The binder covered a patch of a DNA (cytosine-5-)-methyltransferase from Eubacteriales where helices, loops and strands meet, with aromatic side chains lying among charged ones. The binder was a nanobody, and the target sequence may represent a single domain of the enzyme. Nothing here was measured: every structure and outcome is a computed prediction.

Target sequence: MLVAENVRGFDKLEKNAELFKVFLKNFYNAWGLEARETIKPISVKYVKEKGGNPYLRFDYEMYGKKEWLHVTGSGTWY

Starting nanobody: QVKLQESGGGLVQPGGSLRLSCASSVPVSGLHFMGWYRQAPGKQRELVAGIFKSGSTAYADSVKGRFTISRDDAKNTVFLQMNSLTTEDTAVYYCNAHELIGGRGTEYWGQGTQVTVSS

Numbering is sequential along each chain and follows no antibody scheme. In the starting model, binder F33 in CDR1 lay against target W31 and Y63, while H98 and L100 in CDR3 also met W31. In CDR2, F52 rested on target M62, K65 and E67, and S54 and S56 hydrogen-bonded to E67. The binder's framework covered target E34 and Y63 through Y37, R45 and L47. This nanobody was the first working design.

## Variant 1: positions 52 and 104

When F52→L/R104→Y was applied to the binder, predicted binding went down sharply. F52 had spread its ring over target M62, K65 and E67, whereas R104 in CDR3 only grazed target A30 and W77. The variant could not be placed reliably. Leucine may cover that strand surface less well than a flat ring, but the swaps were not separated. Neither was kept.

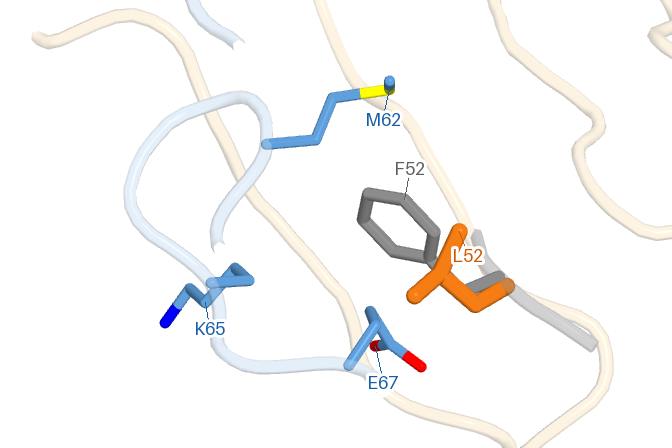
F52→L laid onto the earlier design's pose, with the old side chain in gray, the new one in orange and target M62, K65 and E67 in blue. Dashes in these pictures mark polar contacts in a single prediction; the text follows the consensus of the predictions, so the two can differ.

## Variant 2: positions 56 and 102

S56→G/G102→N merited a look because it probably impaired modelled binding. Glycine removed the hydroxyl that had bonded to target E67, and asparagine added a side chain where CDR3 brushed target T76. Either could have altered its loop, but no dependable pose emerged to show how. The starting design stayed.

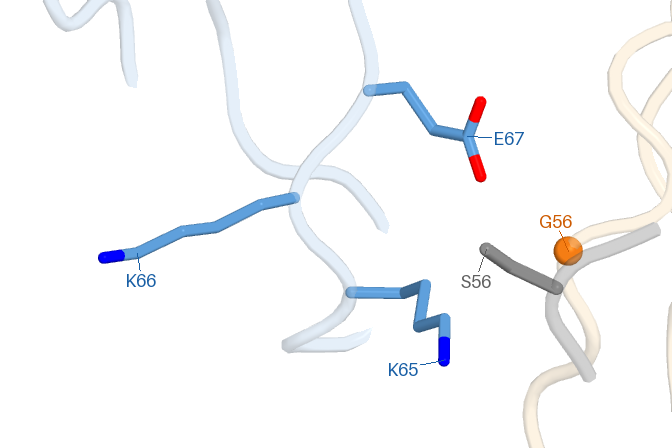
S56→G beside target K65, K66 and E67.

## Variant 3: positions 52 and 54

The binder was modified through F52→Y/S54→R, and its predicted affinity fell steeply. Both original CDR2 residues had met target E67, F52 by packing and S54 by a hydrogen bond. Arginine can pair with glutamate, but may have been too long for a site that suited serine. The binding geometry was left uncertain, and the pair was dropped.

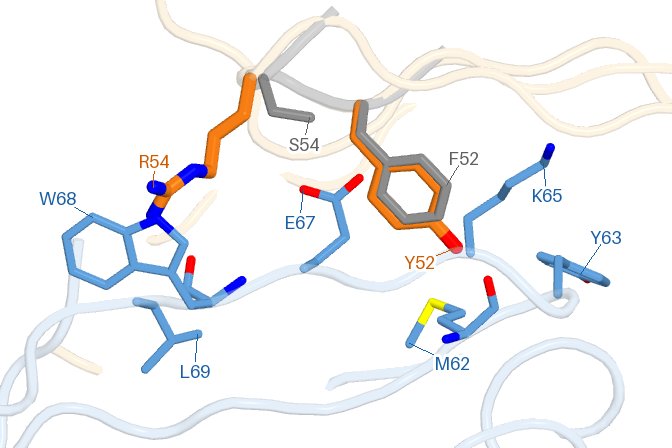
F52→Y/S54→R laid onto the earlier design's pose, near target M62, Y63, K65 and E67.

## Variant 4: positions 33 and 52

The binder was changed by F33→Q/F52→A, and what followed was a large predicted impairment. The swaps removed the ring against target W31 and Y63 together with the ring against target M62, K65 and E67. Losing so much nonpolar surface plausibly explains why no convincing complex formed in the model. Both phenylalanines were retained.

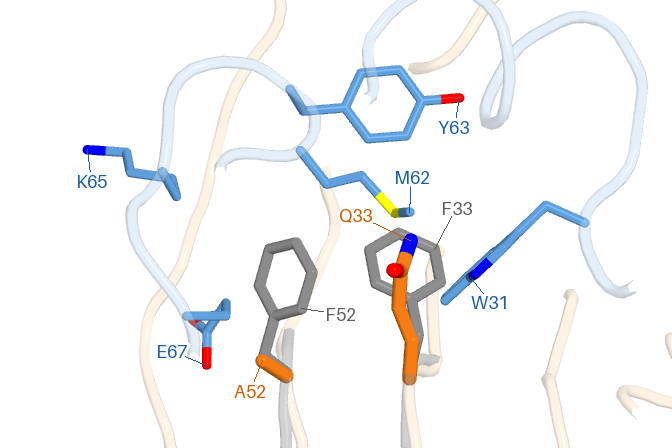
F33→Q/F52→A laid onto the earlier design's pose, with target W31, M62, Y63, K65 and E67.

## Variant 5: positions 102 and 105

Introducing G102→W/G105→H gave what was probably looser binding in the model. These CDR3 glycines had only skimmed target T76 and A30, respectively, so there was little direct contact to lose. Bulky rings may have crowded the loop or restricted its shape, though the variant had no trustworthy pose. It was set aside.

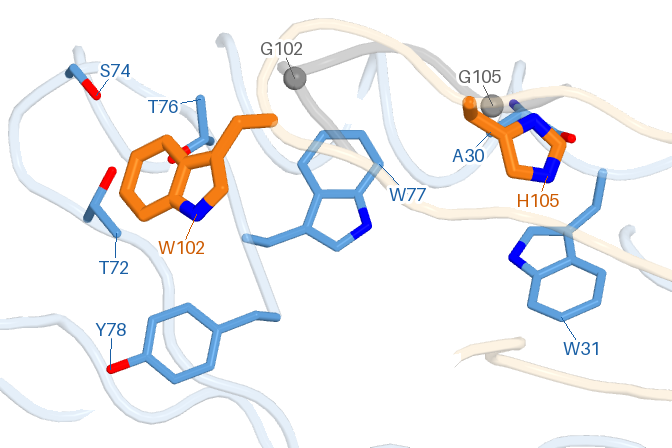
G102→W/G105→H laid onto the earlier design's pose, near target A30, W31, T76 and W77.

## Variant 6: positions 52 and 100

Predicted binding with F52→Y/L100→S worsened greatly. Serine withdrew the nonpolar side chain that had leaned on target W31, while tyrosine added a hydroxyl to the ring beside target M62, K65 and E67. The model settled on no clear arrangement. Tyrosine at 52 had now appeared in two rejected variants, though never alone.

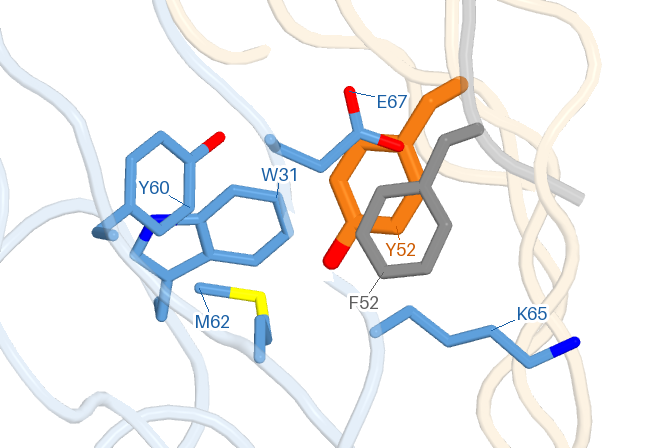
F52→Y among target W31, Y60, M62, K65 and E67.

## Variant 7: positions 58 and 104

When A58→P/R104→G was applied, predicted binding went up. At the end of CDR2, A58 had touched target K65, and proline reached target Y63 as well. Binder S56 gained packing against K65, although binder T57 lost its backbone hydrogen bond to that lysine. G104, like the arginine before it, made only glancing contact.

The contacts suggest that proline's compact, nonpolar ring suited the tyrosine and the lysine's hydrocarbon stem, but removing arginine may also have helped. Both swaps entered the working design.

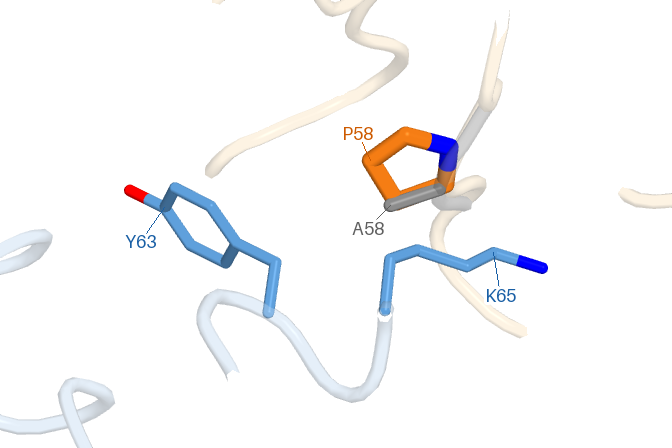
A58→P next to target Y63 and K65.

## Variant 8: positions 98 and 104

H98→E/G104→E was of interest because it left computed binding about where it was. In the working design, H98 lay on target W31 and hydrogen-bonded to the backbone of target A30. Glutamate kept the packing and bonded to the backbone of target G32 instead, while E104 stayed peripheral.

Binder R45 gained a salt bridge to target E34 and binder L100 reached target A30, but binder L47 lost a backbone hydrogen bond to E34. These exchanges may have cancelled out, and the variant was not adopted.

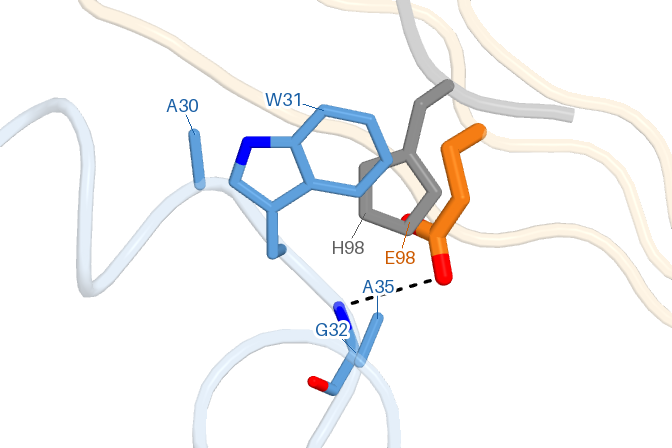
H98→E with target A30, W31, G32 and A35.

## Variant 9: positions 54 and 100

The binder was altered through S54→I/L100→F, and its expected affinity dropped a long way. Isoleucine could not replace the serine's hydrogen bond to target E67. L100 had been nestled against target W31 and W77, with a backbone hydrogen bond to W77, and phenylalanine added bulk there. Without a reliable pose, this variant alone could not assign the blame. It was discarded.

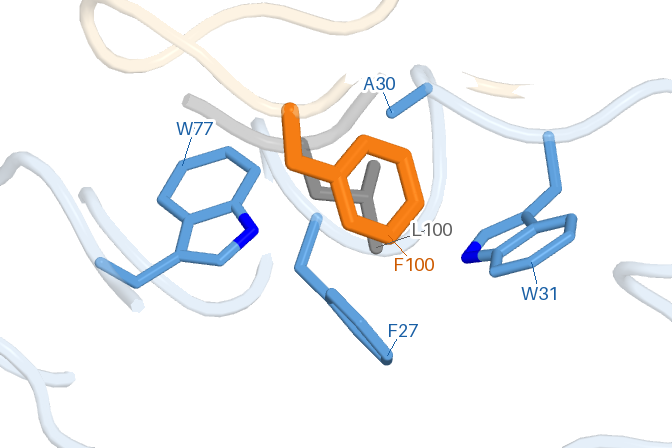
L100→F near target F27, A30, W31 and W77.

## Variant 10: positions 52 and 100

The change F52→Q/L100→K was followed by a severe loss of predicted binding. A polar amide replaced the ring over target M62, K65 and E67, and a charged chain replaced the leucine against target W31 and W77. No credible pose was found. Flexible polar chains probably covered these surfaces poorly, and the working design stood.

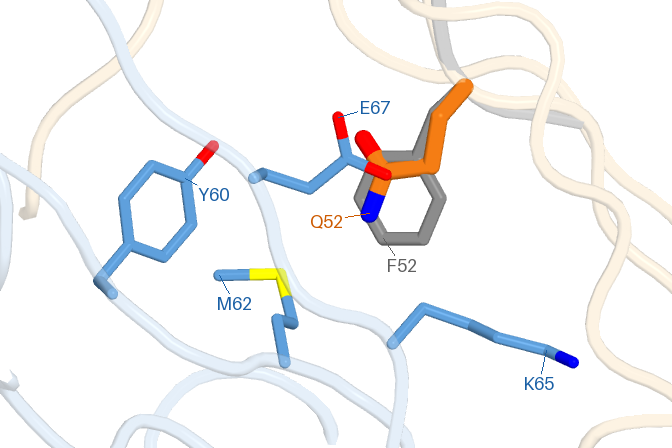
F52→Q laid onto the earlier design's pose, beside target Y60, M62, K65 and E67.

## Variant 11: positions 56 and 100

With S56→W/L100→V introduced, the model showed much looser binding. S56 had fitted against target K65 while bonding to target E67, a role that tryptophan may be too large to fill. Valine also shortened the binder's reach toward target W31 and W77. The new contacts could not be established, and neither swap was kept.

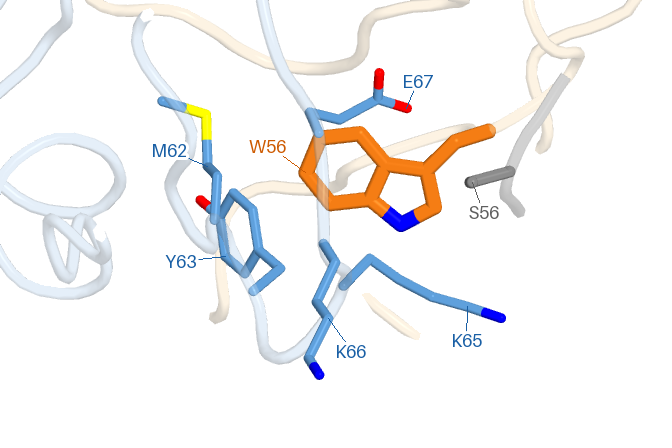
S56→W alongside target M62, Y63, K65, K66 and E67.

## Variant 12: positions 33 and 105

Computed binding with F33→L/G105→A worsened. Leucine still met target W31 and Y63, and alanine turned a faint touch on target A30 into packing. However, hydrogen bonds disappeared between the binder's L47 backbone and target E34, and between binder H98 and the target's A30 backbone. The added methyl may have nudged CDR3, or leucine may have fitted less closely. The pair was rejected.

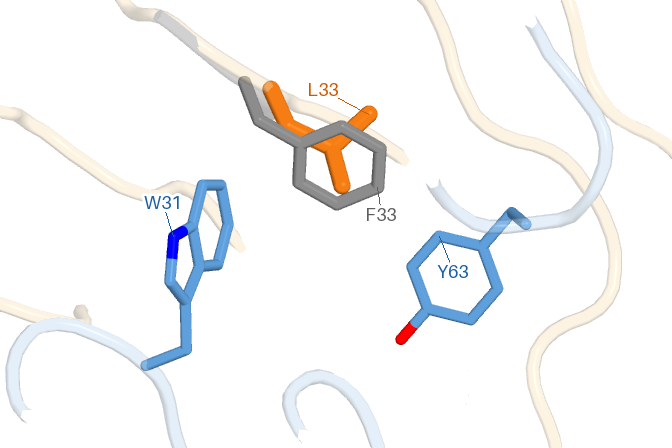
F33→L against target W31 and Y63.

## Variant 13: positions 100 and 107

When L100→F/E107→Q was applied, predicted binding stayed essentially flat. Phenylalanine kept contact with target W31 and W77 and extended to target F27 and L69, but its backbone no longer bonded to W77. Binder L47 also lost its bond to target E34, and Q107 remained at the fringe of the interface.

The working design was unchanged. Since phenylalanine was tolerated here, S54→I became the likelier cause of the loss in variant 9.

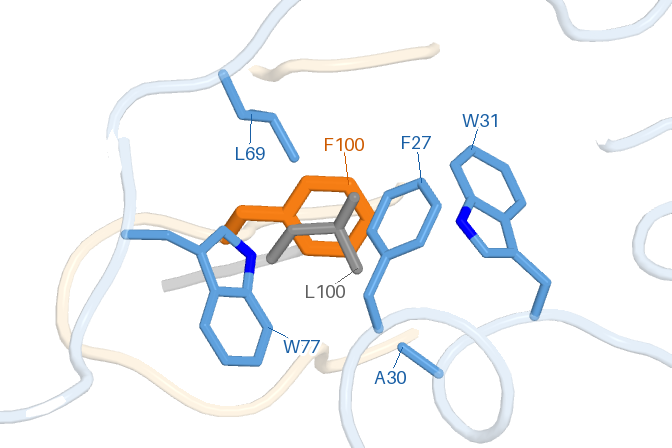
L100→F among target F27, A30, W31, L69 and W77.

## Variant 14: positions 33 and 58

F33→P/P58→E deserved attention because it badly impaired modelled binding. Both original residues had pressed on target Y63, with F33 also covering target W31 and P58 target K65. Glutamate might have paired with that lysine, but no dependable pose supported the idea. Lost packing or a proline-distorted CDR1 could account for the result. The variant went no further.

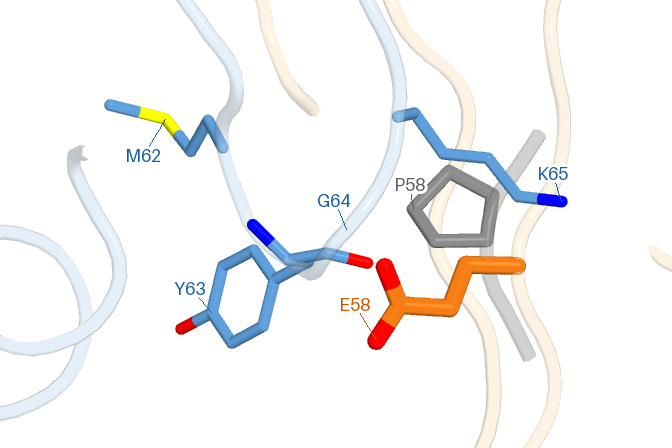
P58→E near target M62, Y63, G64 and K65.

## Variant 15: positions 98 and 106

CDR3 was modified through H98→R/T106→Y, and predicted affinity fell. Arginine reproduced the histidine's packing on target W31 and its bond to the target's A30 backbone, and neither residue at 106 made lasting contact. Binder L47 lost its bond to target E34, but that had also happened in neutral variants. The contacts therefore did not explain the decline, and the swaps were set aside.

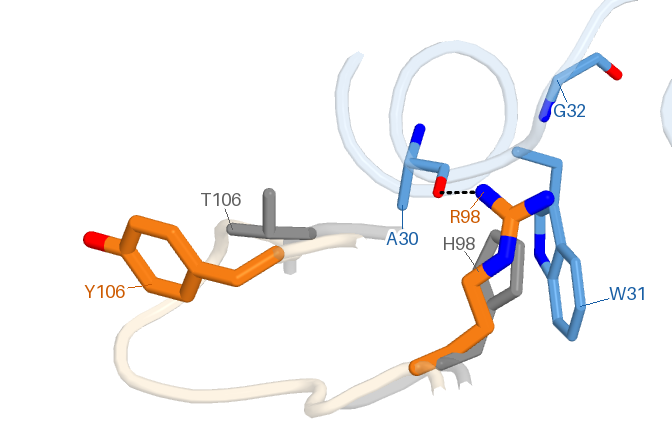
H98→R/T106→Y with target A30, W31 and G32.

## Variant 16: positions 33 and 56

The binder was changed by F33→L/S56→G, with little net effect on computed binding. Leucine again met target W31 and Y63, while glycine gave up contact with target K65 and E67. Binder R45 gained a salt bridge to target E34 and binder L100 reached target A30. Against that, binder E107 came close to the like-charged E34, and binder L47 and H98 lost their hydrogen bonds.

In this setting, neither the ring at 33 nor the hydroxyl at 56 appeared essential, which cast suspicion on G105→A in variant 12. The working design stayed.

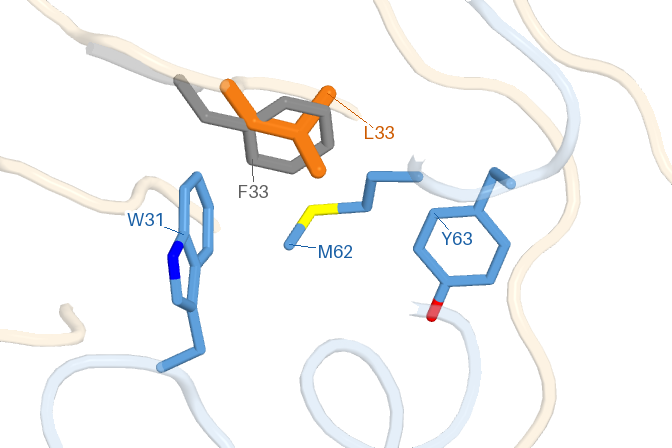
F33→L beside target W31, M62 and Y63.

## Variant 17: positions 52 and 103

Introducing F52→T/G103→D led to looser predicted binding. Threonine still touched target M62 and E67 and added a hydrogen bond to E67, but no longer reached target K65. D103 remained marginal to the interface. The binder shifted, and its L47, S56 and H98 lost their hydrogen bonds to the target. A new polar contact may have been a poor substitute for the ring's broad support, and the pair was dropped.

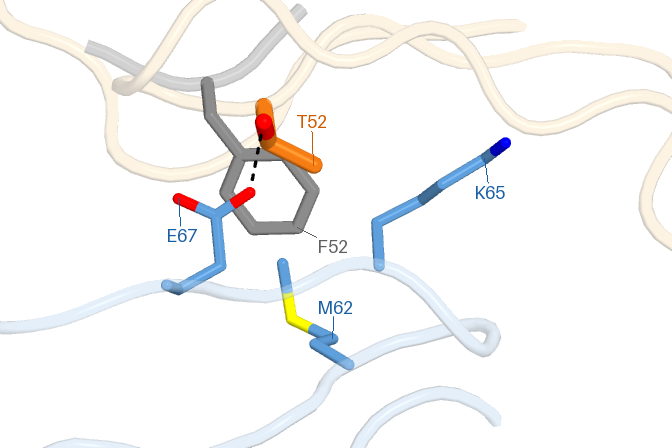
F52→T with target M62, K65 and E67.

## Variant 18: positions 100 and 106

Predicted binding with L100→F/T106→Y improved greatly. Phenylalanine lay against target W31 and W77 as leucine had, though the backbone bond to W77 was lost, as was the bond from binder H98 to target A30. Y106 had no persistent contact with the target.

An aromatic ring plausibly suits the tryptophans, but the contacts did not account for so large a gain. L100→F had been neutral alongside E107→Q, and T106→Y had fared worse alongside H98→R, so the benefit seemed to depend on the combination, perhaps through the shape of CDR3. Both swaps joined the working design.

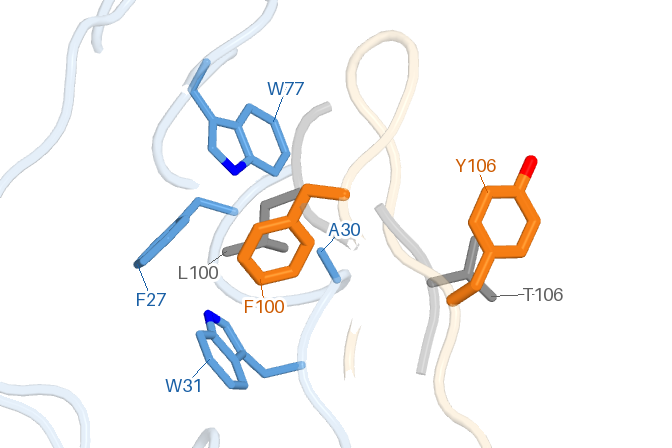
L100→F/T106→Y with target F27, A30, W31 and W77.

## Variant 19: positions 98 and 100

When H98→E/F100→H was applied, predicted binding went up. Histidine kept a ring against target W31 and W77, added packing on target A30 and hydrogen-bonded to W77. E98 preserved the contact with W31 and bonded to the target's G32 backbone, as it had in variant 8. Binder F52 now reached W31 too.

Adding hydrogen bonds while keeping the packing is a reasonable explanation, although neither swap was tested alone. Both were carried forward.

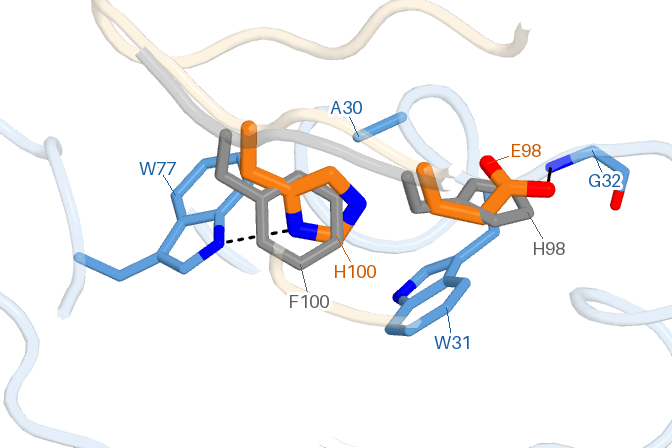
H98→E/F100→H beside target A30, W31, G32 and W77.

## The resulting design and what the target favors

Variant 19 was the best design overall, with a confidently modelled interface and far better predicted binding than the start. It differed from the starting nanobody by A58→P/H98→E/L100→H/R104→G/T106→Y.

Final sequence: QVKLQESGGGLVQPGGSLRLSCASSVPVSGLHFMGWYRQAPGKQRELVAGIFKSGSTPYADSVKGRFTISRDDAKNTVFLQMNSLTTEDTAVYYCNAEEHIGGGGYEYWGQGTQVTVSS

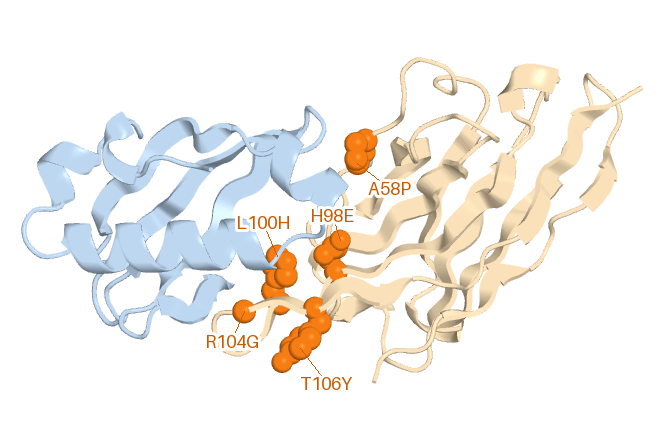
The whole final complex, with the target in pale blue, the binder in pale orange and the side chains that differ from the start as orange spheres.

Along the target's M62 to E67 stretch, the predictions favored phenylalanine at binder position 52, a small hydrogen-bond donor at 54 and proline at 58. Serine at 56 also bonded to target E67, though glycine was tolerated in one pairing. Binder position 33 suited a sizeable nonpolar side chain against target W31 and Y63. Framework Y37, R45 and L47 completed the cover of target E34 and Y63 and were never varied.

Around target W31 and W77, the predictions favored a ring at binder position 100, best of all a histidine able to hydrogen-bond, paired with E98 reaching the target backbone. Binder G104 and Y106 accompanied gains without a clear contact role.

The changes to avoid, bearing in mind that all were tried in pairs, were any of the tested replacements for binder F52, bulky residues at 54 or 56, glutamine or proline at 33, and serine, valine or lysine at 100. Variants that added side chains to the CDR3 glycines at 102, 103 or 105 also tended toward weaker predicted binding.